Interviewer: The target is ribosome hibernation promoting factor from the PVC group: MQVSITGRHLNVTDNVKAHVEEKLERCLGVFPRIETIRVILDQEARENVSEVIIQASNHIRVTAKERSENLYDAIDRSIEHAERQMRKERDKVQDHHK

The starting antibody Fv, numbered sequentially along its heavy (HC) and light (LC) chains, is: VH: QVQLQESGPGLVKPSETLSLTCTVSGGFLFKSRILFGWIRQPPGKGLEWIGSIHHNGRTFYNPSLKSRVTISVDTSKNQFSLKMNSMTAADTAVYYCARLFQFNPSSPGGVGNASINYWGQGTLVTVSS VL: QSALTQPPSVSGAPGQRVAISCTGSSANIGAGNIVHWYQQLPRTAPKLLIYGNQFRWSGVPDRFSGSQSGTSASLVITGLQPEDEADYFCQSLDNSLNANVFGTGTKVTVL

Structure prediction before any mutation:
């Protein structure tokens, strides 16, 4: 599995990176079929943007994007949104096999 | 889901060596931030960090215990262990194994700040003749 | 001498606000070192409650909040519930001791 965290118009400090990685670990670490996770952080004016792009086996692709004046709020909501989408995709696969 | 389970003797004689093993299940994404460690709690008292080990084998010990503590990992068995020499009655405690998440890089030769994200149930070790 | 000091006990009625201080020094919290908090229910292992000064662990109700200022940290419980009766420990890195250290612990009693 490959994970990347990149910043546009902001410097991704180690504190930000650690928070992103802890949140990914807790929310997405339960999905063994994930192949890549990309987290793209952006800051323009007073708006912080966090976008999470997940690719998993069986052509599963999930994207979630959130905006906030608080960077950590944008990060948290985008990862939680991606988690909900991953659960939805997992449930579709399980129901289809039954 | 992450699960940790301590195993080992509940009774150790004074001056002998304690040997405990922790079996770990559940995966993790960020190898560089994951540590495995040991914490103890004397009955009715507070918590003491004993030490931790990175999956690459690098160890971090509480300096107050370092001279008699060894932590090791066996990745082929998903286990890590604690050895503590020269046990005394003061070492009677509940011993917890744990999985930690490192927030700050360690300074050269130093310990990093880590949260203790997952705890075992604990095992009571009594030091008595 | 404990590096992180907490009051031995605090109490409140259901629905009330209680706060637990974690007093450190320039060697730990005052150096900018992050604070984590643990809840220990009777006869159980501790569990992570707050990490990174302020972030709630999975399943922790939002009535729990953490903060840090100067050489101290604080855990606040609003809307106190009977199930919050437990021991609470802070934890951080102490640069002088070169060790992760726990606070002295606080028993929360729900009246």

All structures and binding outcomes here are computed, not measured.

Does binding survive HC p.Gly27Trp, HC p.Phe103Asn and LC p.Ser58Arg intact?

Designer: No, it is predicted to weaken, so the starting design remains the parent. There, HC Gly27 grazes target Glu25, HC Phe103 rests on target Ala18, and LC Ser58 lies against target Arg26. The candidate has no reliable pose. Crowding, lost aromatic packing or repulsion between arginines could each contribute.

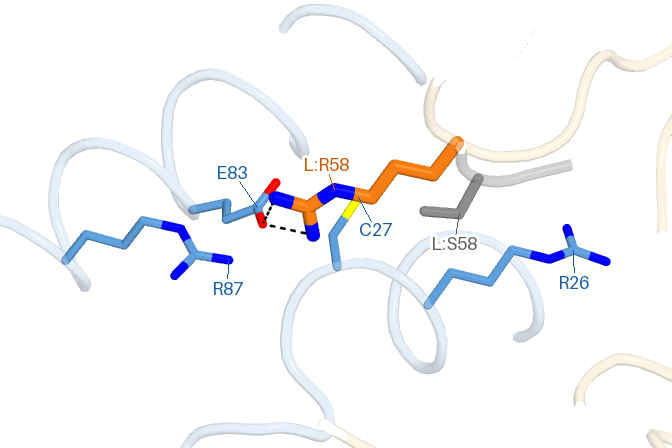
LC p.Ser58Arg is shown with target Arg26, Cys27, Glu83 and Arg87, with the old side chain gray, the new one orange and target residues blue. In every panel, a dashed line is a polar contact in that particular model; the text counts only contacts that most of the models share.

Interviewer: True or false: the HC p.Leu29Asn candidate binds less tightly than the parent.

Designer: True, it is predicted to bind less tightly. HC Leu29, in CDR-H1, nestles against target Met1, Leu24, Glu25 and Gly29, and has a backbone hydrogen bond to that glutamate. With asparagine, no dependable pose emerges. The two side chains are similar in size, so I infer that this patch prefers hydrocarbon to a polar amide.

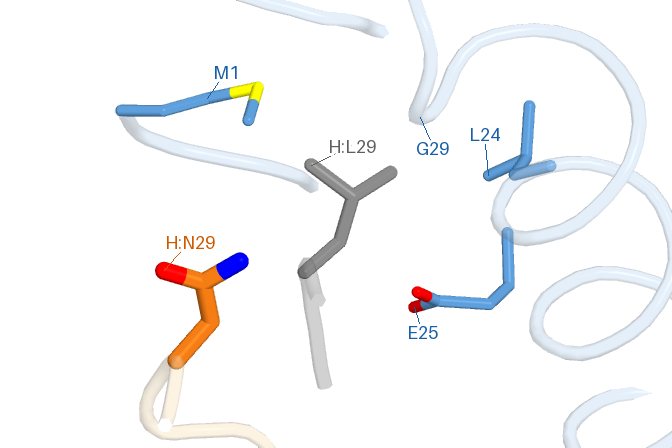
HC p.Leu29Asn is laid onto the parent's pose beside target Met1, Leu24, Glu25 and Gly29.

Interviewer: Does HC p.Asn104Thr with HC p.Asn113Ser enhance binding?

Designer: No, predicted binding is essentially unaltered. Neither CDR-H3 position keeps a steady hold on the target before or after, which fits the indifference to these polar exchanges. The parent stays.

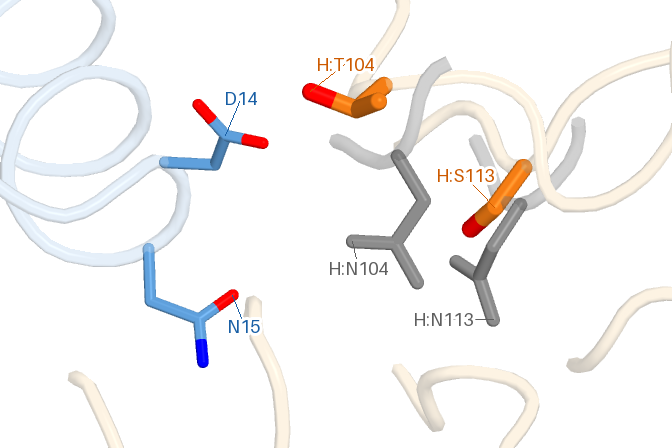
HC p.Asn104Thr and HC p.Asn113Ser appear with target Asp14 and Asn15.

Interviewer: Does binding survive HC p.Asn56Ser, HC p.Gln102Ala and HC p.Ile116Phe intact?

Designer: Yes, and it is predicted to improve greatly, making this the new parent. HC position 56 is in CDR-H2 and the others in CDR-H3, but none steadily touches the target in either form. HC Asn117 even loses its hydrogen bond to target Glu22, and LC Ser58 its packing against target Arg26. Contacts don't explain the gain. Better loop support is conceivable, though no single replacement can take credit.

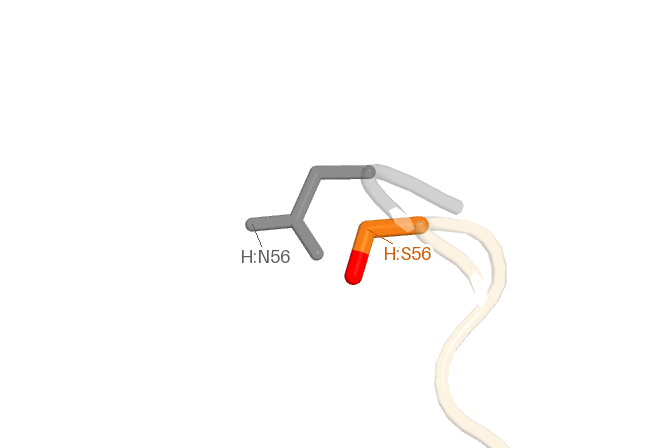
HC p.Asn56Ser is shown with no target residue close enough to draw.

Interviewer: True or false: HC p.His54Ser with LC p.Asn100Tyr binds less tightly than this parent.

Designer: True, modelled binding is weaker, so both are dropped. These CDR-H2 and CDR-L3 positions have no lasting target contact either way. Elsewhere, LC Trp57 gains packing against target Glu22, while HC Arg33, Phe101 and Phe103 lose theirs against target Glu21, Glu22 and Glu25, respectively. That suggests an indirect loosening along the target's helix.

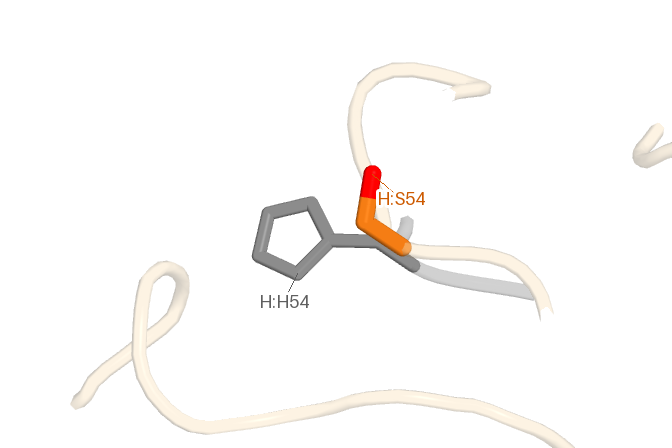
HC p.His54Ser is shown without any nearby target residue.

Interviewer: Does LC p.Asn100Glu enhance binding?

Designer: Yes, it enhances predicted binding and is carried forward. Like the asparagine, the glutamate makes no steady target contact, although LC Trp57 picks up packing against target Glu22. That contact also appears in the weaker tyrosine candidate, so it can't explain the benefit alone.

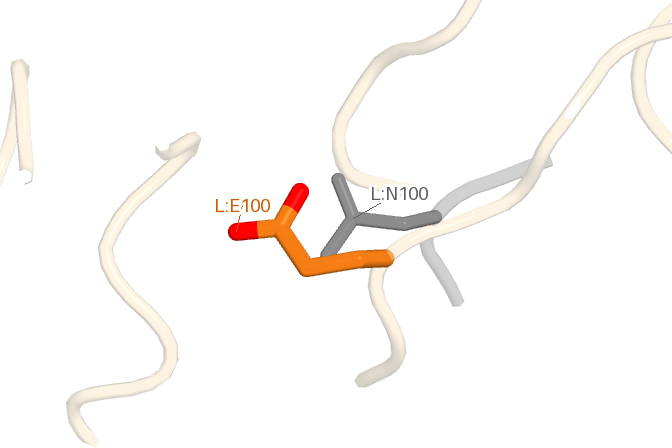
LC p.Asn100Glu appears with no target residue in range.

Interviewer: Does binding survive HC p.Phe101Asn, HC p.Phe103Trp and LC p.Trp57Asp intact?

Designer: No, it is predicted to weaken sharply. In the parent, HC Phe101 covers target Glu21, Glu22 and Glu25, HC Phe103 meets target Ala18 and Glu22, and LC Trp57 leans on target Glu22 and Arg26. Even charged side chains have hydrocarbon stems for rings to rest on. The candidate can't be placed with confidence, plausibly because it removes two aromatics, enlarges a third and brings negative charge to an acidic surface.

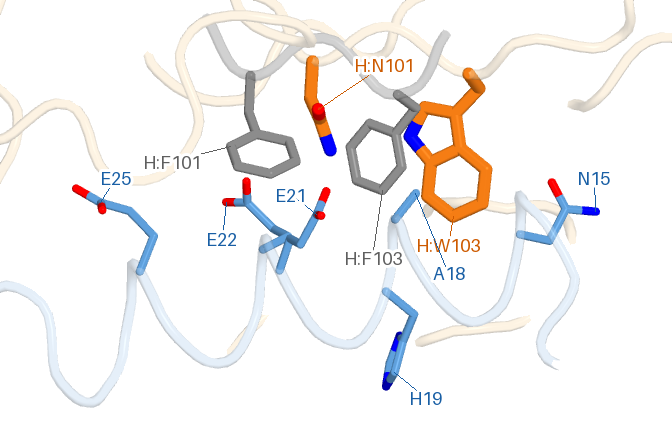
HC p.Phe101Asn and HC p.Phe103Trp are shown with target Asn15, Ala18, His19, Glu21, Glu22 and Glu25.

Interviewer: True or false: combining HC p.Gly27Phe, HC p.Phe30Leu and LC p.Ile34Tyr loosens binding.

Designer: True, computed binding is looser. HC Phe30 contacts target Val3, Glu21, Leu24 and Glu25. Leucine keeps the backbone hydrogen bond to target Glu25 but packs against only the first two, and HC Arg33 loses its packing against target Glu21. HC Phe27 now reaches target Pro32 and HC Leu29 adds target Leu28, while LC position 34 still just brushes target Asn15. Those gains may not repay the lost ring, but the replacements aren't separated.

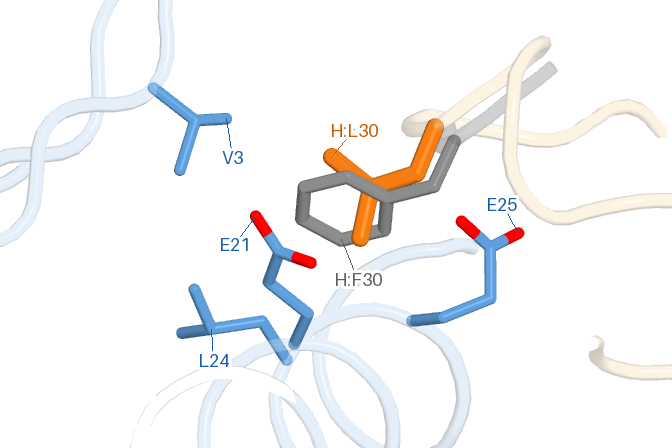
HC p.Phe30Leu appears with target Val3, Glu21, Leu24 and Glu25.

Interviewer: Does LC p.Ile34Val on its own enhance binding?

Designer: No, it reduces predicted binding. Either side chain in this CDR-L1 position only skims target Asn15. However, HC Phe103 trades target Glu22 for Asn15, and an LC Tyr51 hydrogen bond moves from target Glu22 to His19. Although HC Asn117 regains its bond to target Glu22, trimming one carbon seems to shift the fit unfavorably.

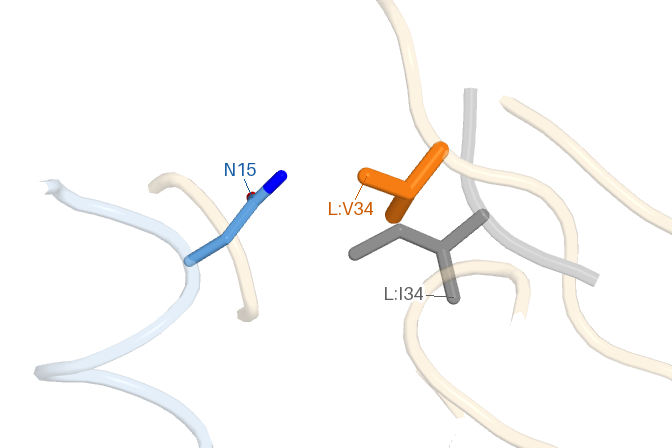
LC p.Ile34Val is shown beside target Asn15.

Interviewer: Does binding survive HC p.Phe30Glu, HC p.Tyr118Asp and LC p.Tyr51Pro intact?

Designer: No, the prediction is far weaker binding, with no trustworthy pose. Glutamate puts a charge where HC Phe30 meets hydrophobic and acidic target residues. Proline cannot reproduce the packing of framework residue LC Tyr51 against target His19 and Glu22, and probably forfeits its hydrogen bonds to target Glu22 and Arg26. HC Tyr118 hardly reaches target Arg26, but its loss may matter too.

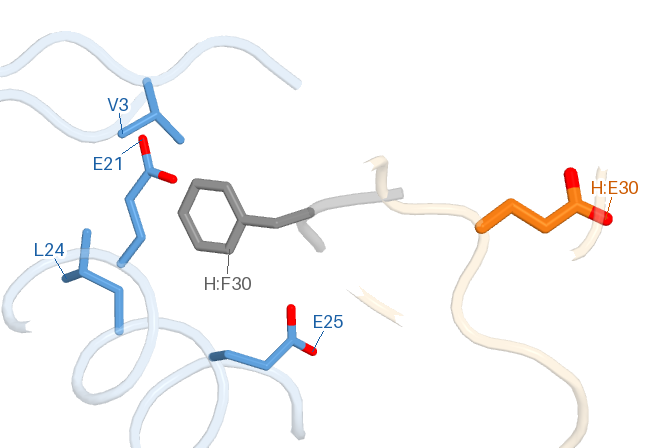
HC p.Phe30Glu is laid onto the parent's pose among target Val3, Glu21, Leu24 and Glu25.

Interviewer: True or false: the LC p.Arg56Lys candidate binds less tightly than the parent.

Designer: False; predicted binding is roughly equal, and the parent stays. This CDR-L2 replacement preserves both the positive charge and a glancing contact with target Arg26. HC Leu29 adds packing against target Leu28, without evident benefit.

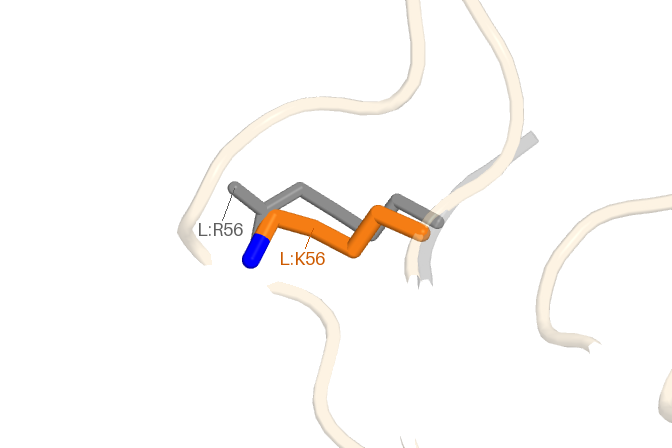
LC p.Arg56Lys is shown with no target residue near enough to draw.

Interviewer: Does HC p.Phe103Ile with LC p.Arg56Thr enhance binding?

Designer: No, it greatly reduces modelled binding, and the pose becomes uncertain. HC Phe103 lies against target Ala18 and Glu22, where branched isoleucine may be a poor substitute for a flat ring. LC Arg56 is peripheral, but threonine removes the charge that lysine preserves, so either replacement could be responsible.

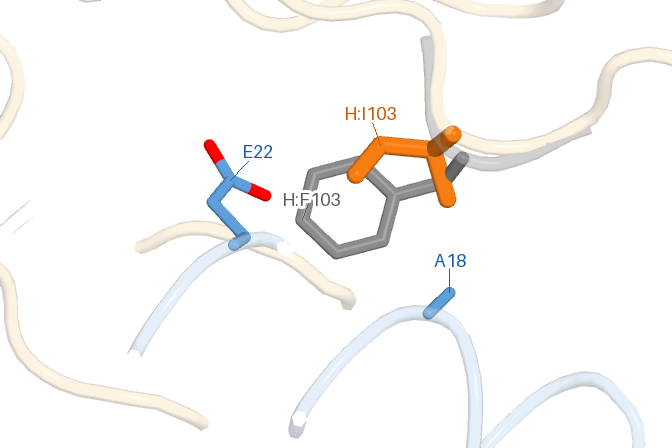
HC p.Phe103Ile appears with target Ala18 and Glu22.

Interviewer: Does binding survive HC p.Pro105Leu and HC p.Phe116Leu intact?

Designer: No, it is expected to weaken severely. Neither CDR-H3 position steadily engages the target before or after, while LC Ser58 goes from hydrogen bonding with target Arg26 to simply resting against it. That seems too little to explain the loss. Proline's rigidity or phenylalanine's bulk may help shape the loop.

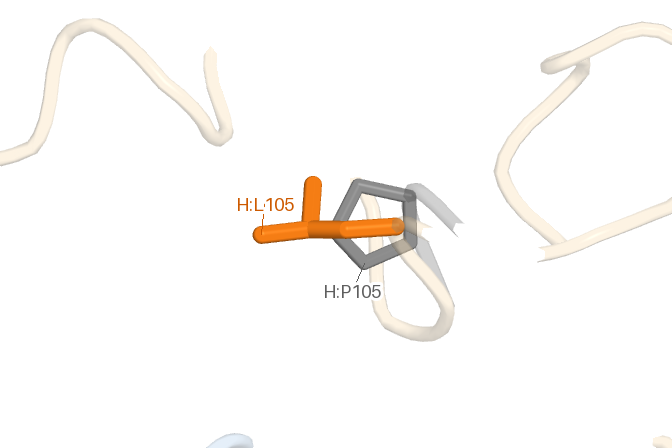
HC p.Pro105Leu is shown without neighboring target residues.

Interviewer: True or false: HC p.Ser32Asn with HC p.Asn104Thr binds less tightly than the parent.

Designer: False; it is predicted to bind more tightly and becomes the parent. Neither position has a persistent target contact in either form, so the reason is unclear. HC p.Asn104Thr also belongs to an earlier neutral pair, but both partner and parent differ, so I can't credit the CDR-H1 replacement alone.

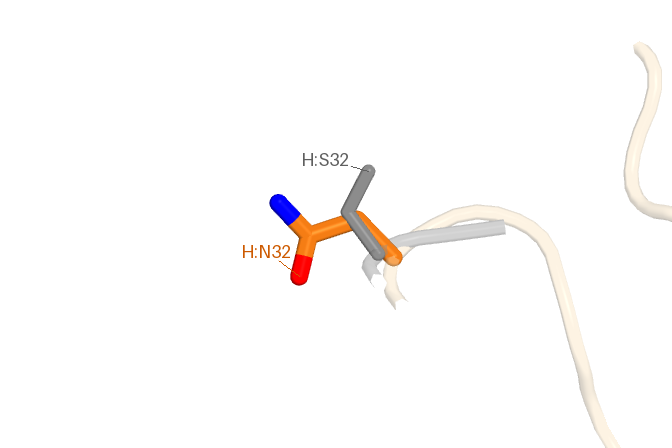
HC p.Ser32Asn appears with no target residue close by.

Interviewer: Does HC p.Thr59Ala with HC p.Asn113Ser enhance binding?

Designer: No, predicted binding falls steeply. Old and new residues at these CDR-H2 and CDR-H3 positions all lack steady target contacts. HC Asn117 gains a hydrogen bond to target Glu22 and LC Ser58 gains packing against target Arg26, which leaves the decline unexplained.

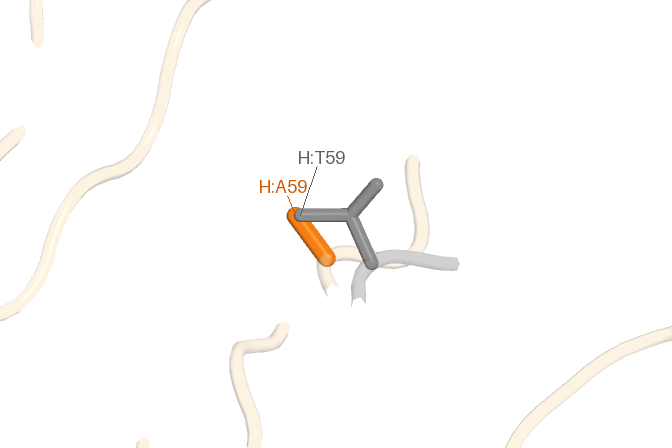
HC p.Thr59Ala is shown with no target residue in range.

Interviewer: Does binding survive HC p.Pro105Leu paired with HC p.Asn113Ser?

Designer: No, computed binding weakens drastically, again without steady target contact at either position, before or after. Both candidates with HC Leu105 fare badly, consistent with a structural role for proline, though each carries a second replacement.

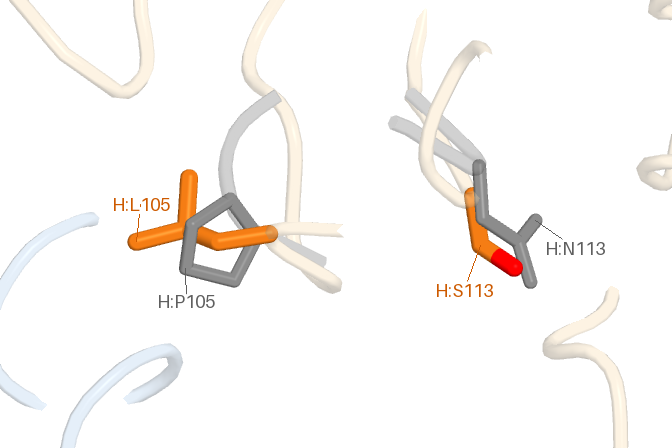
HC p.Pro105Leu and HC p.Asn113Ser appear without nearby target residues.

Interviewer: True or false: HC p.Leu35Gln with HC p.Thr59Ala binds less tightly than the parent.

Designer: False; predicted binding is about equal, and neither is kept. These CDR-H1 and CDR-H2 positions make no lasting target contact either way, though HC Arg33 loses packing against target Glu21. So HC p.Thr59Ala, like HC p.Asn113Ser, is tolerated in one combination despite their poor showing together, suggesting that context matters.

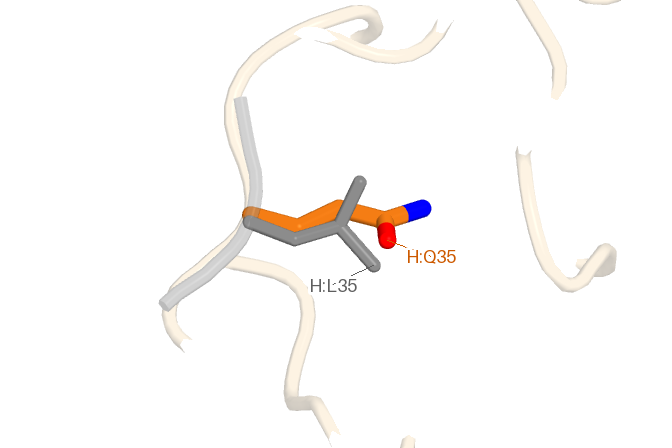
HC p.Leu35Gln is shown with no target residue close enough to include.

Interviewer: Which design comes out best overall?

Designer: The one carrying HC p.Ser32Asn, p.Asn56Ser, p.Gln102Ala, p.Asn104Thr and p.Ile116Phe, plus LC p.Asn100Glu. It has a confidently modelled interface and far better predicted binding than the start. Its sequence is: VH: QVQLQESGPGLVKPSETLSLTCTVSGGFLFKNRILFGWIRQPPGKGLEWIGSIHHSGRTFYNPSLKSRVTISVDTSKNQFSLKMNSMTAADTAVYYCARLFAFTPSSPGGVGNASFNYWGQGTLVTVSS VL: QSALTQPPSVSGAPGQRVAISCTGSSANIGAGNIVHWYQQLPRTAPKLLIYGNQFRWSGVPDRFSGSQSGTSASLVITGLQPEDEADYFCQSLDNSLNAEVFGTGTKVTVL

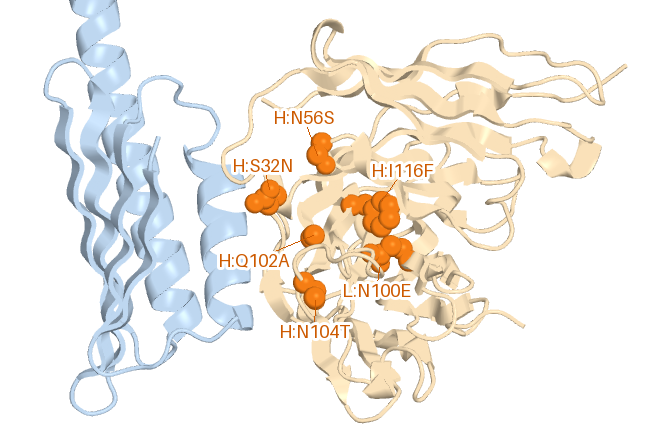
The final complex is shown with the target pale blue, the binder pale orange and side chains that differ from the start as orange spheres.

Interviewer: What does this target want from a binder?

Designer: The predictions favor hydrophobic and aromatic side chains along its charged helix, supported by polar partners. HC position 29 suits leucine, against target Met1, Glu25, Leu28 and Gly29, and HC position 30 suits phenylalanine, reaching target Val3 and Leu24. Both make backbone hydrogen bonds to target Glu25. HC Arg33 and Arg99 supply salt bridges to target Glu21 and Glu25, respectively, although no candidate tests them.

HC Phe101, HC Phe103, LC Tyr51 and LC Trp57 gather their rings around target Glu22, while LC Phe55 covers target His19 and Tyr72. LC Tyr51 hydrogen bonds to target Glu22 and Arg26, and LC Ser58 to the latter.

The predictions discourage a polar amide at HC position 29 and shortening LC Ile34. Combined replacements also argue against removing interface rings, adding acids near the target's glutamates or disturbing HC Pro105. Every retained replacement lies outside the steady contacts, so the favored approach is to preserve the contact residues and vary the surrounding loop positions, judging each combination separately.